A nanobody against a Vibrionales SAM-dependent methyltransferase

A methionine on a target helix lay beneath the nanobody's CDR1 and CDR2, with a hydrophobic loop nearby and charged residues further along the helix. The target was a SAM-dependent methyltransferase from Vibrionales, possibly a single domain of it. All structures and outcomes here were predicted rather than measured, and real binding may differ.

Target sequence: MVTDNFFYNAELYRDYSELVIERQMRGSDLLICCLDTGQYYDSFSLAMLHSYYEQKTEMISSGFCRIMSLVDNNSFRKINCKGNFKERLFSNTRGELAEYLESNKVKMKNSHFSINRKIENKITFNNFDHVNFNQYNSRLDAIVIASLTNEYHDIVRKYAQDILIPGGHVFICDNSHALELKGMRCLKKGVYVRV

Starting nanobody: QVQLVESGGGLVQAGGSLRLSCTASGRTVSEMVFAWFRQAPGKERDRVSAISSSGSKTWYHDSVKGRFTISRDNAKNTVYLQMNSLKPEDTAVYYCAALALGSSNTPSIEAYWGQGTQVTVSS

Predicted structure:
Amino acid sequence: MVTDNFFYNAELYRDYSELVIERQMRGSDLLICCLDTGQYYDSFSLAMLHSYYEQKTEMISSGFCRIMSLVDNNSFRKINCKGNFKERLFSNTRGELAEYLESNKVKMKNSHFSINRKIENKITFNNFDHVNFNQYNSRLDAIVIASLTNEYHDIVRKYAQDILIPGGHVFICDNSHALELKGMRCLKKGVYVRV
Amino acid sequence: QVQLVESGGGLVQAGGSLRLSCTASGRTVSEMVFAWFRQAPGKERDRVSAISSSGSKTWYHDSVKGRFTISRDNAKNTVYLQMNSLKPEDTAVYYCAALALGSSNTPSIEAYWGQGTQVTVSS
């Protein structure tokens, strides 16, 4: 689904940015879980976006963002896929954010690049089978799902209401079907808030 | 062009009150999250108070809680900071700041700052 693009689903990241604005008023840390693909474009998009917003908003943005990037075991075991991206002419962003992305690429061999380590350090990588979700009881600000697989559906259905803070959100890129989540209210297709 | 203009600063004796105003142009205050910041000489700029775009949530730094009140008047496109029981430690330049989504389809947040208004609290 999302394979080679940062910020692939622009509407998702715009909806996500509404959450970021609301959280800036508290000045508290943001804890985000990204249920990602094996390409990690969405985890790095989140990290890049937060790094850019922290810079752009200066003292207004005082909280830190921490991203837990989760994938299946097969994807996690592919060691060289984390932060190793093919150079591409296409990006789903423009202007200052695109310039920020370009300025934070670190050239690697074979027409690949990594992302500046300061930005990458916002991300902790794991596979979802090794995570005890109960330890995050009412601590997460958001869950971002790059592509809704059966496994990700099961995780969100089982845990989202308990691990999100009140007012925490679930963002789902693939929203072709209505999804009912216990303890959550649907704000729009693919965007849910814990009540 | 979005602009924020502060007013209402000045000199006041300890124990007194002031009300700061931040009037926005170019966008409605209901579209933005607002915060008041202050910066004393030689110090870093600190967040004082904030109000959500809906107006339903507010936040206060512990040092001003109970003394300061943030509010807004959508009809006047203005955000206020009512400052009561002022102390010499409240002496600073006060800044209004706002965050809003950008107008483009790409993800963006816009940040706006006022010019600042001086508040001086004499003993």
């Amino acid at each position: 689904m999302v394979t080679d693009n940062f910020f692939y689903n622009a509407e998702l990241y715009r909806d996500y940015s509404e959450l970021v604005i609301e959280r800036q008023m508290r000045g508290s840390d943001l804890l985000i879980c990204c249920l990602d693909t094996g390409q990690y474009y969405d985890s790095f998009s989140l990290a890049m976006l937060h790094s850019y917003y922290e810079q752009k908003t200066e003292m207004i943005s005082s909280g830190f963002c921490r991203i837990m990037s989760l994938v299946d075991n097969n994807s996690f075991r592919k060691i060289n896929c984390k932060g190793n991206f093919k150079e591409r002419l296409f990006s789903n962003t423009r202007g200052e954010l695109a310039e920020y992305l370009e300025s934070n690429k670190v050239k690697m061999k074979n027409s690949h690049f990594s992302i500046n380590r300061k930005i990458e350090n916002k991300i902790t990588f794991n596979n979802f089978d090794h995570v005890n979700f109960n330890q995050y009881n009412s601590r997460l600000d958001a869950i971002v799902i790059a592509s809704l697989t059966n496994e990700y559906h099961d995780i969100v259905r089982k845990y989202a209401q308990d691990i999100l803070i009140p007012g925490g959100h679930v963002f789902i890129c693939d929203n072709s079907h209505a999804l009912e989540l216990k303890g959550m209210r649907c704000l729009k297709k693919g965007v849910y808030v814990r009540v | 062009q979005v602009q924020l203009v502060e007013s209402g600063g000045g000199l006041v004796q300890a124990g007194g009150s002031l009300r700061l105003s931040c009037t926005a142009s170019g966008r409605t205050v209901s579209e933005m999250v607002f915060a008041w910041f202050r910066q004393a000489p030689g110090k870093e700029r600190d967040r004082v108070s904030a109000i959500s775009s809906s107006g339903s949530k507010t936040w206060y730094h512990d040092s001003v809680k109970g003394r300061f009140t943030i509010s807004r008047d959508n009809a006047k496109n203005t955000v206020y900071l009512q400052m009561n029981s002022l102390k010499p430690e409240d002496t600073a330049v006060y800044y209004c700041a706002a965050l809003a989504l950008g107008s483009s389809n790409t993800p963006s947040i816009e940040a706006y700052w006022g010019q600042g208004t001086q508040v001086t609290v004499s003993s």

Numbering runs sequentially along each chain, not by an antibody scheme, and residues belong to the nanobody unless marked as the target's. The methionine was target M25. The framework covered target M59 and I60, while CDR3 ran along target R14 to I21. Each mutant was compared with the parent sequence, meaning the best design up to that point.

1. V33→T/L101→W changed CDR1 and CDR3. V33 had rested against target I21 and M25, and L101 against target R14, S17, E18 and I21. Predicted affinity fell relative to the parent sequence. Both new side chains lost target I21 while keeping their other partners. Uncovering that hydrophobic residue may have been costly, though neither substitution could be blamed alone.

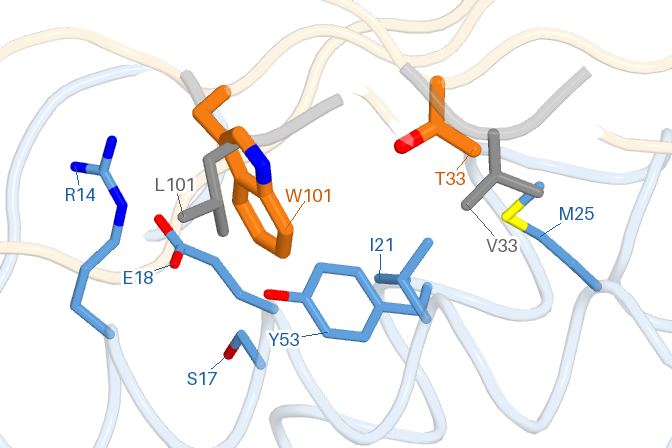
V33→T/L101→W near target R14, E18, I21 and M25, with old side chains gray, new ones orange and target residues blue. Throughout, dashed lines are the polar contacts of just the one model drawn; the description keeps to bonds found in a majority of the models.

2. S53→K replaced a CDR2 serine that had no consistent contact with the target. The mutant's modelled affinity exceeded that of the parent sequence, and it was carried forward. K53 formed a salt bridge with target E18, its long, positive side chain apparently reaching a carboxylate that serine could not.

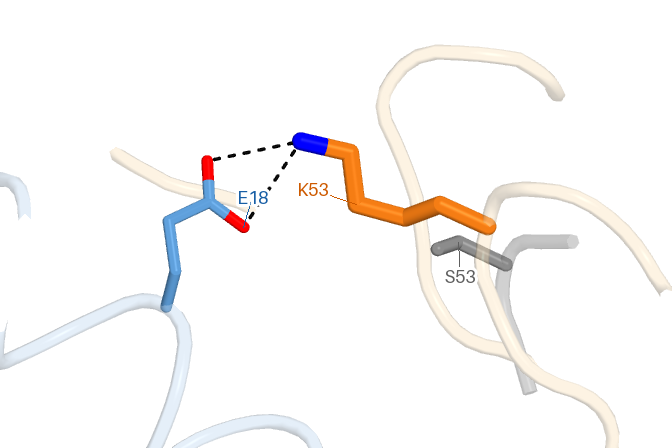
S53→K beside target E18.

3. V33→I added a methylene to the valine lying against target I21 and M25. The predicted consequence was a large loss in complex formation. The model could not place the nanobody reliably, so no new contacts could be read. Crowding against the helix was a plausible but unconfirmed cause.

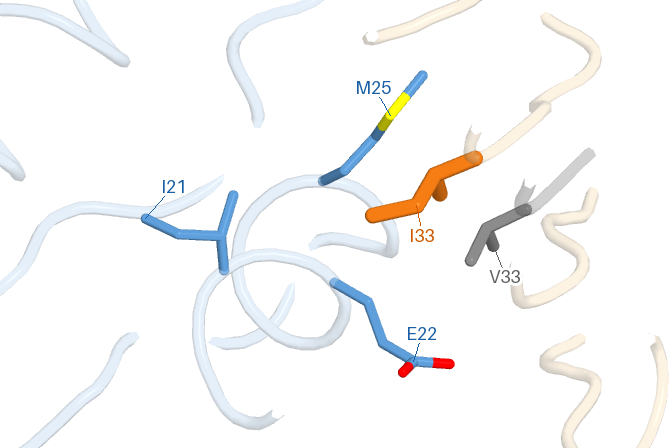
V33→I with target I21, E22 and M25.

4. P107→E/I109→L altered CDR3, where P107 had touched target A10, Y13 and L97, and I109 target I21 and Y53. Affinity was lost in the prediction. E107 hydrogen-bonded to target Y13 and R94, and L109 kept the old contacts and added a backbone bond to target Y52. However, the backbones of G102 and S104 let go of target R14, suggesting that the loop had rearranged, perhaps for want of proline's rigidity.

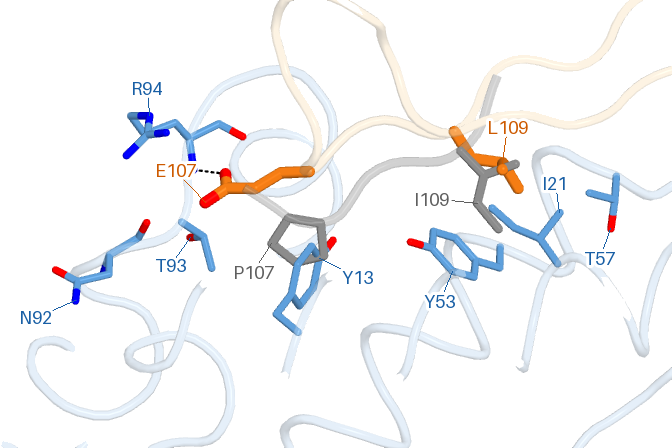
P107→E/I109→L among target Y13, I21, Y53 and R94.

5. A97→L enlarged an alanine at the base of CDR3 that only grazed target M25 and I60. This mutant was expected to bind far worse than the parent sequence. L97 reached target M25 and T57, but F37, R47 and L99 all lost contact with target I60. The added bulk seemed to prise that target loop away.

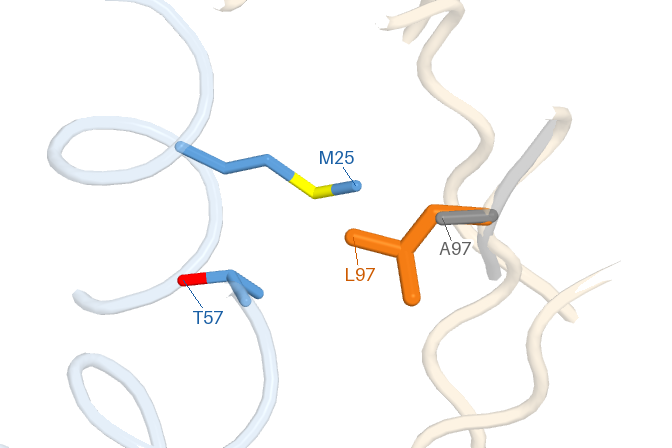
A97→L near target M25 and T57, with the old binder overlaid on the new pose.

6. V33→I/L101→M revisited the valine on target I21 and M25 and the leucine spanning target R14 to I21. Computed affinity dropped sharply. I33 now also touched target E22, M101 lost target I21, and the S108 backbone bond to target Y53 disappeared. Since I33 had already fared badly alone, the methionine's own effect was unclear.

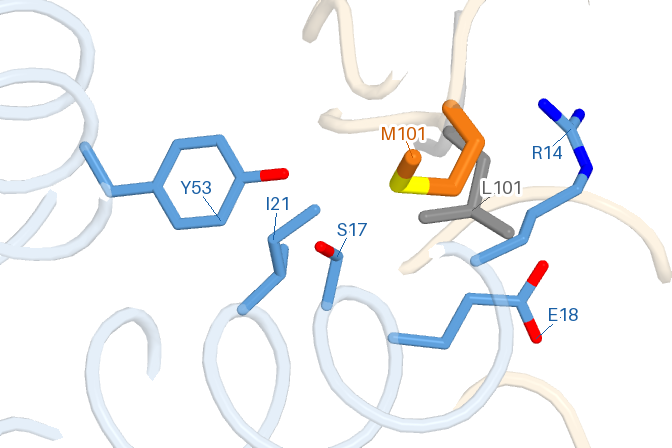
L101→M beside target R14, S17, E18 and I21.

7. W59→A/A98→K removed a CDR2 tryptophan lying against target R26 and replaced a CDR3 alanine that skimmed target M25 and I60. Predicted affinity trailed far behind that of the parent sequence. The nanobody shifted, leaving A59 against target I60 and K98 without a stable partner, while V33, A35 and F37 lost hydrophobic contacts. Either losing the broad ring against the arginine or crowding the base of CDR3 could have been responsible.

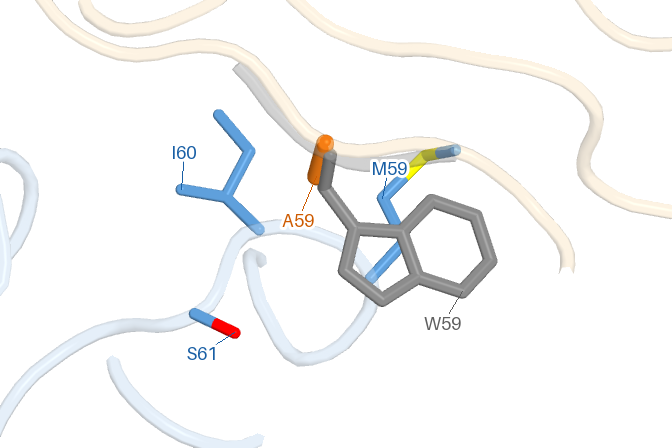
W59→A near target M59, I60 and S61, with the old binder overlaid on the new pose.

8. L99→H changed the CDR3 leucine nestled among target I21, M25, T57 and I60. The modelled result was a large loss of binding. H99 kept the other partners but lost target I21, and S108 no longer bonded to target Y53. A flat, polar ring probably suited this largely hydrophobic hollow poorly.

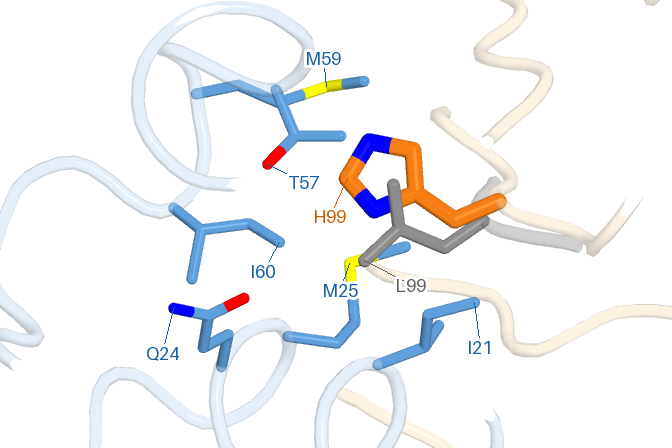
L99→H among target I21, M25, T57 and I60.

9. A100→V/A111→H enlarged two CDR3 alanines, the first brushing target I21 and the second target K56, T57 and I60. Some predicted affinity was lost. V100 still made little contact, whereas H111 met target T57 and hydrogen-bonded to the backbone of target K56. R47 moved from target M25 to G27, but the contacts offered no clear explanation.

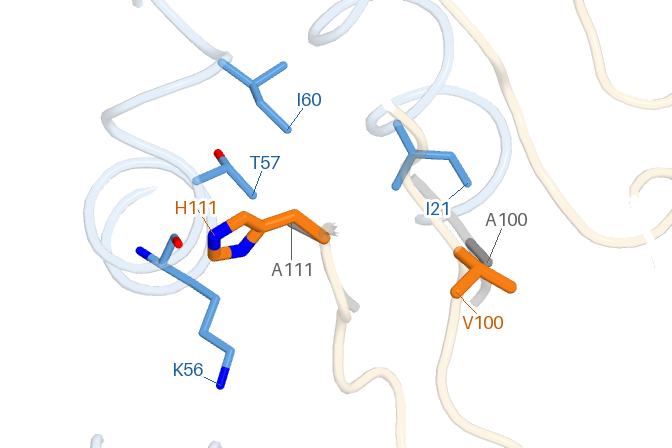
A100→V/A111→H with target I21, K56, T57 and I60.

10. V33→S/T106→P replaced the valine on target I21 and M25 and a CDR3 threonine touching target T93. The mutant was predicted to bind better and became the parent sequence. S33 retained only target M25, while P106 settled against target F7, Y13 and L97, although S108 lost its bond to target Y53. Proline may have both covered this hydrophobic patch and stiffened the loop, but its effect was not separated from serine's.

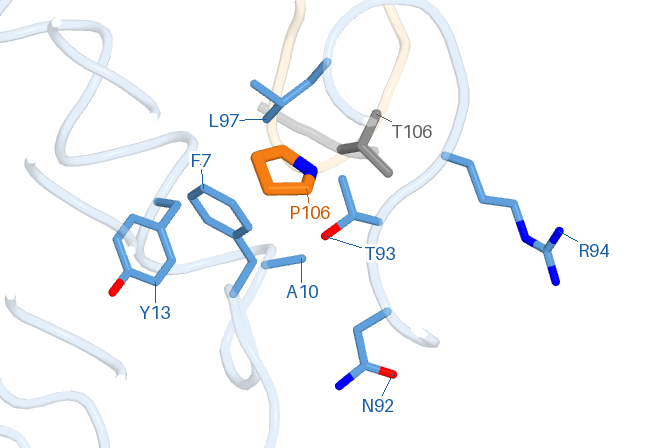
T106→P beside target F7, Y13, T93 and L97.

11. P107→L replaced the neighbouring proline, which now touched target R14 and made a backbone hydrogen bond to target Y53. Modelled affinity fell. L107 kept that bond and reached target F7, Y13 and L97, but P106 lost target L97 and S104 lost its bond to target R14. The leucine apparently competed with P106 for the same patch.

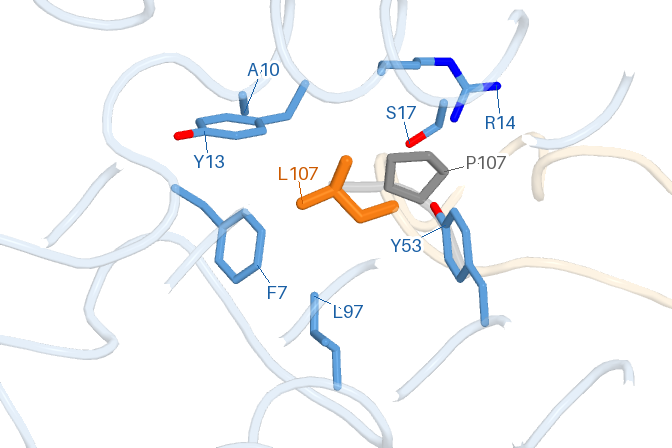
P107→L among target F7, Y13, Y53 and L97.

12. P107→L/I109→L repeated that substitution and also changed the isoleucine touching target I21, Y53, K56 and T57. The predicted affinity again trailed that of the parent sequence. L107 occupied the same patch, with the same losses at S104 and P106, and L109 gave up target K56. The second leucine evidently did not make up for the missing proline.

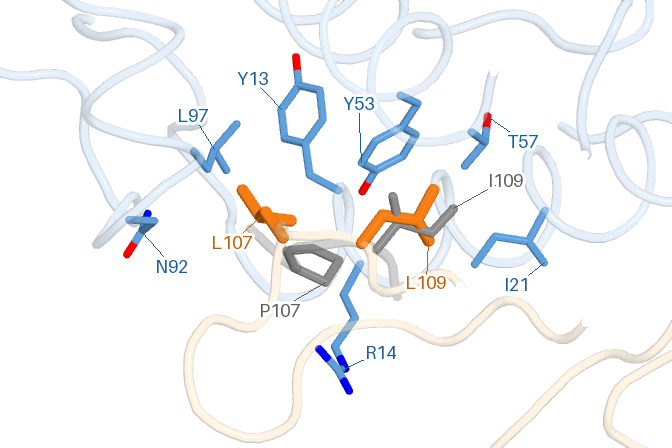
P107→L/I109→L near target Y13, R14, I21, Y53 and L97.

13. N105→E/I109→H replaced a CDR3 asparagine hydrogen-bonded to target R14, along with the isoleucine spanning target I21, Y53, K56 and T57. The computed outcome was weaker binding. E105 formed a salt bridge with target R94, and H109 hydrogen-bonded to target S17 and Q24. As in mutant 4, new polar contacts came with the loss of the G102 and S104 bonds to target R14, which seemed a poor trade.

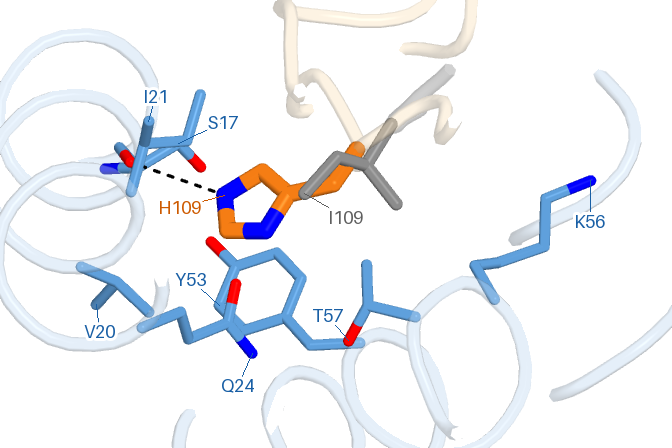
I109→H with target S17, V20, I21, Q24 and Y53.

14. S108→D/A111→L changed two lightly engaged CDR3 residues, the serine near target Y52, Y53 and E96 and the alanine near target K56 and I60. Affinity was gained in the model, and this mutant became the parent sequence. D108 hydrogen-bonded to target Y52 and the backbone of target L97, while L111 covered target I60, which A97 and L99 released. Either new contact could have outweighed the loss of a salt bridge between K57 and target E22.

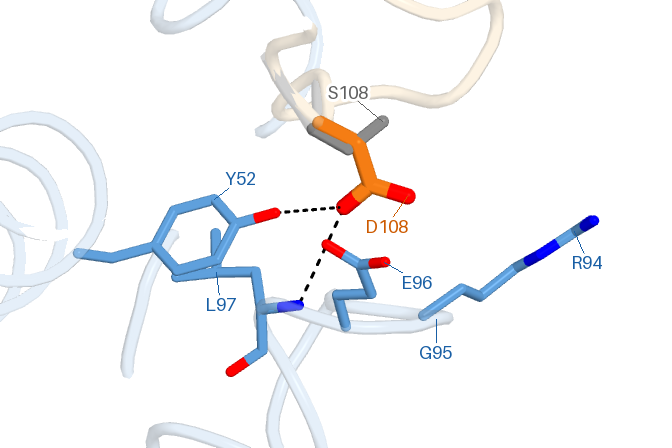
S108→D beside target Y52, E96 and L97.

15. F34→M/P106→L replaced a CDR1 phenylalanine at the fringe of target M25 and the proline against target F7, A10, T93 and L97. The mutant was expected to bind worse. M34 remained peripheral, while L106 exchanged target A10 and L97 for target N92, and S103 and N105 lost their bonds to target R14. A more flexible loop was one possible cause, though F34 may also have supported the fold.

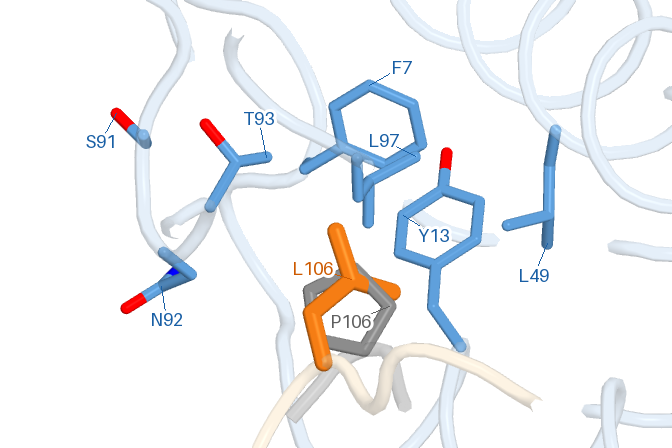
P106→L near target F7, N92, T93 and L97.

16. S103→T added a methyl group to a CDR3 serine whose backbone bonded to target R14. Predicted affinity stayed about level, and the parent sequence was retained. T103 made the same bond, which presumably depended little on the side chain.

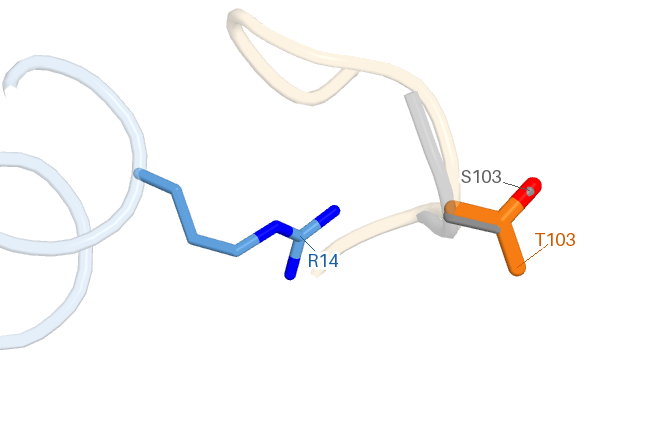
S103→T beside target R14.

The best design was mutant 14, carrying V33→S/S53→K/T106→P/S108→D/A111→L. It had a confidently modelled interface and was predicted to bind far better than the starting nanobody.

Final sequence: QVQLVESGGGLVQAGGSLRLSCTASGRTVSEMSFAWFRQAPGKERDRVSAISKSGSKTWYHDSVKGRFTISRDNAKNTVYLQMNSLKPEDTAVYYCAALALGSSNPPDIELYWGQGTQVTVSS

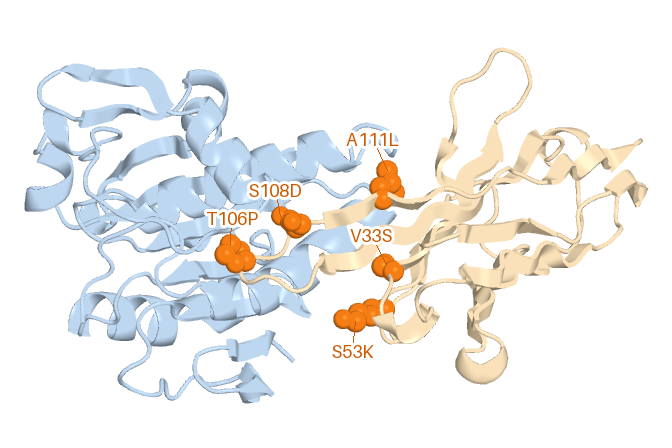
The final complex, with the target pale blue, the nanobody pale orange and side chains differing from the start as orange spheres.

The predictions favored hydrophobic cover for target I21, M25 and I60, supplied by F37, L99, L101, I109, L111 and W113, with W59 against target R26. They also favored a CDR3 whose backbone at 102 to 104 held target R14, with proline at 106 against target F7 and L97 and another proline at 107. The clearest single gain was lysine at 53 opposite target E18. Aspartate at 108, bonded to target Y52, was favored together with leucine at 111, and a small serine at 33 together with P106. The predictions argued against added bulk at 33 or 97, histidine at 99, and replacing either proline. New polar contacts did not pay when they loosened the loop's hold on target R14.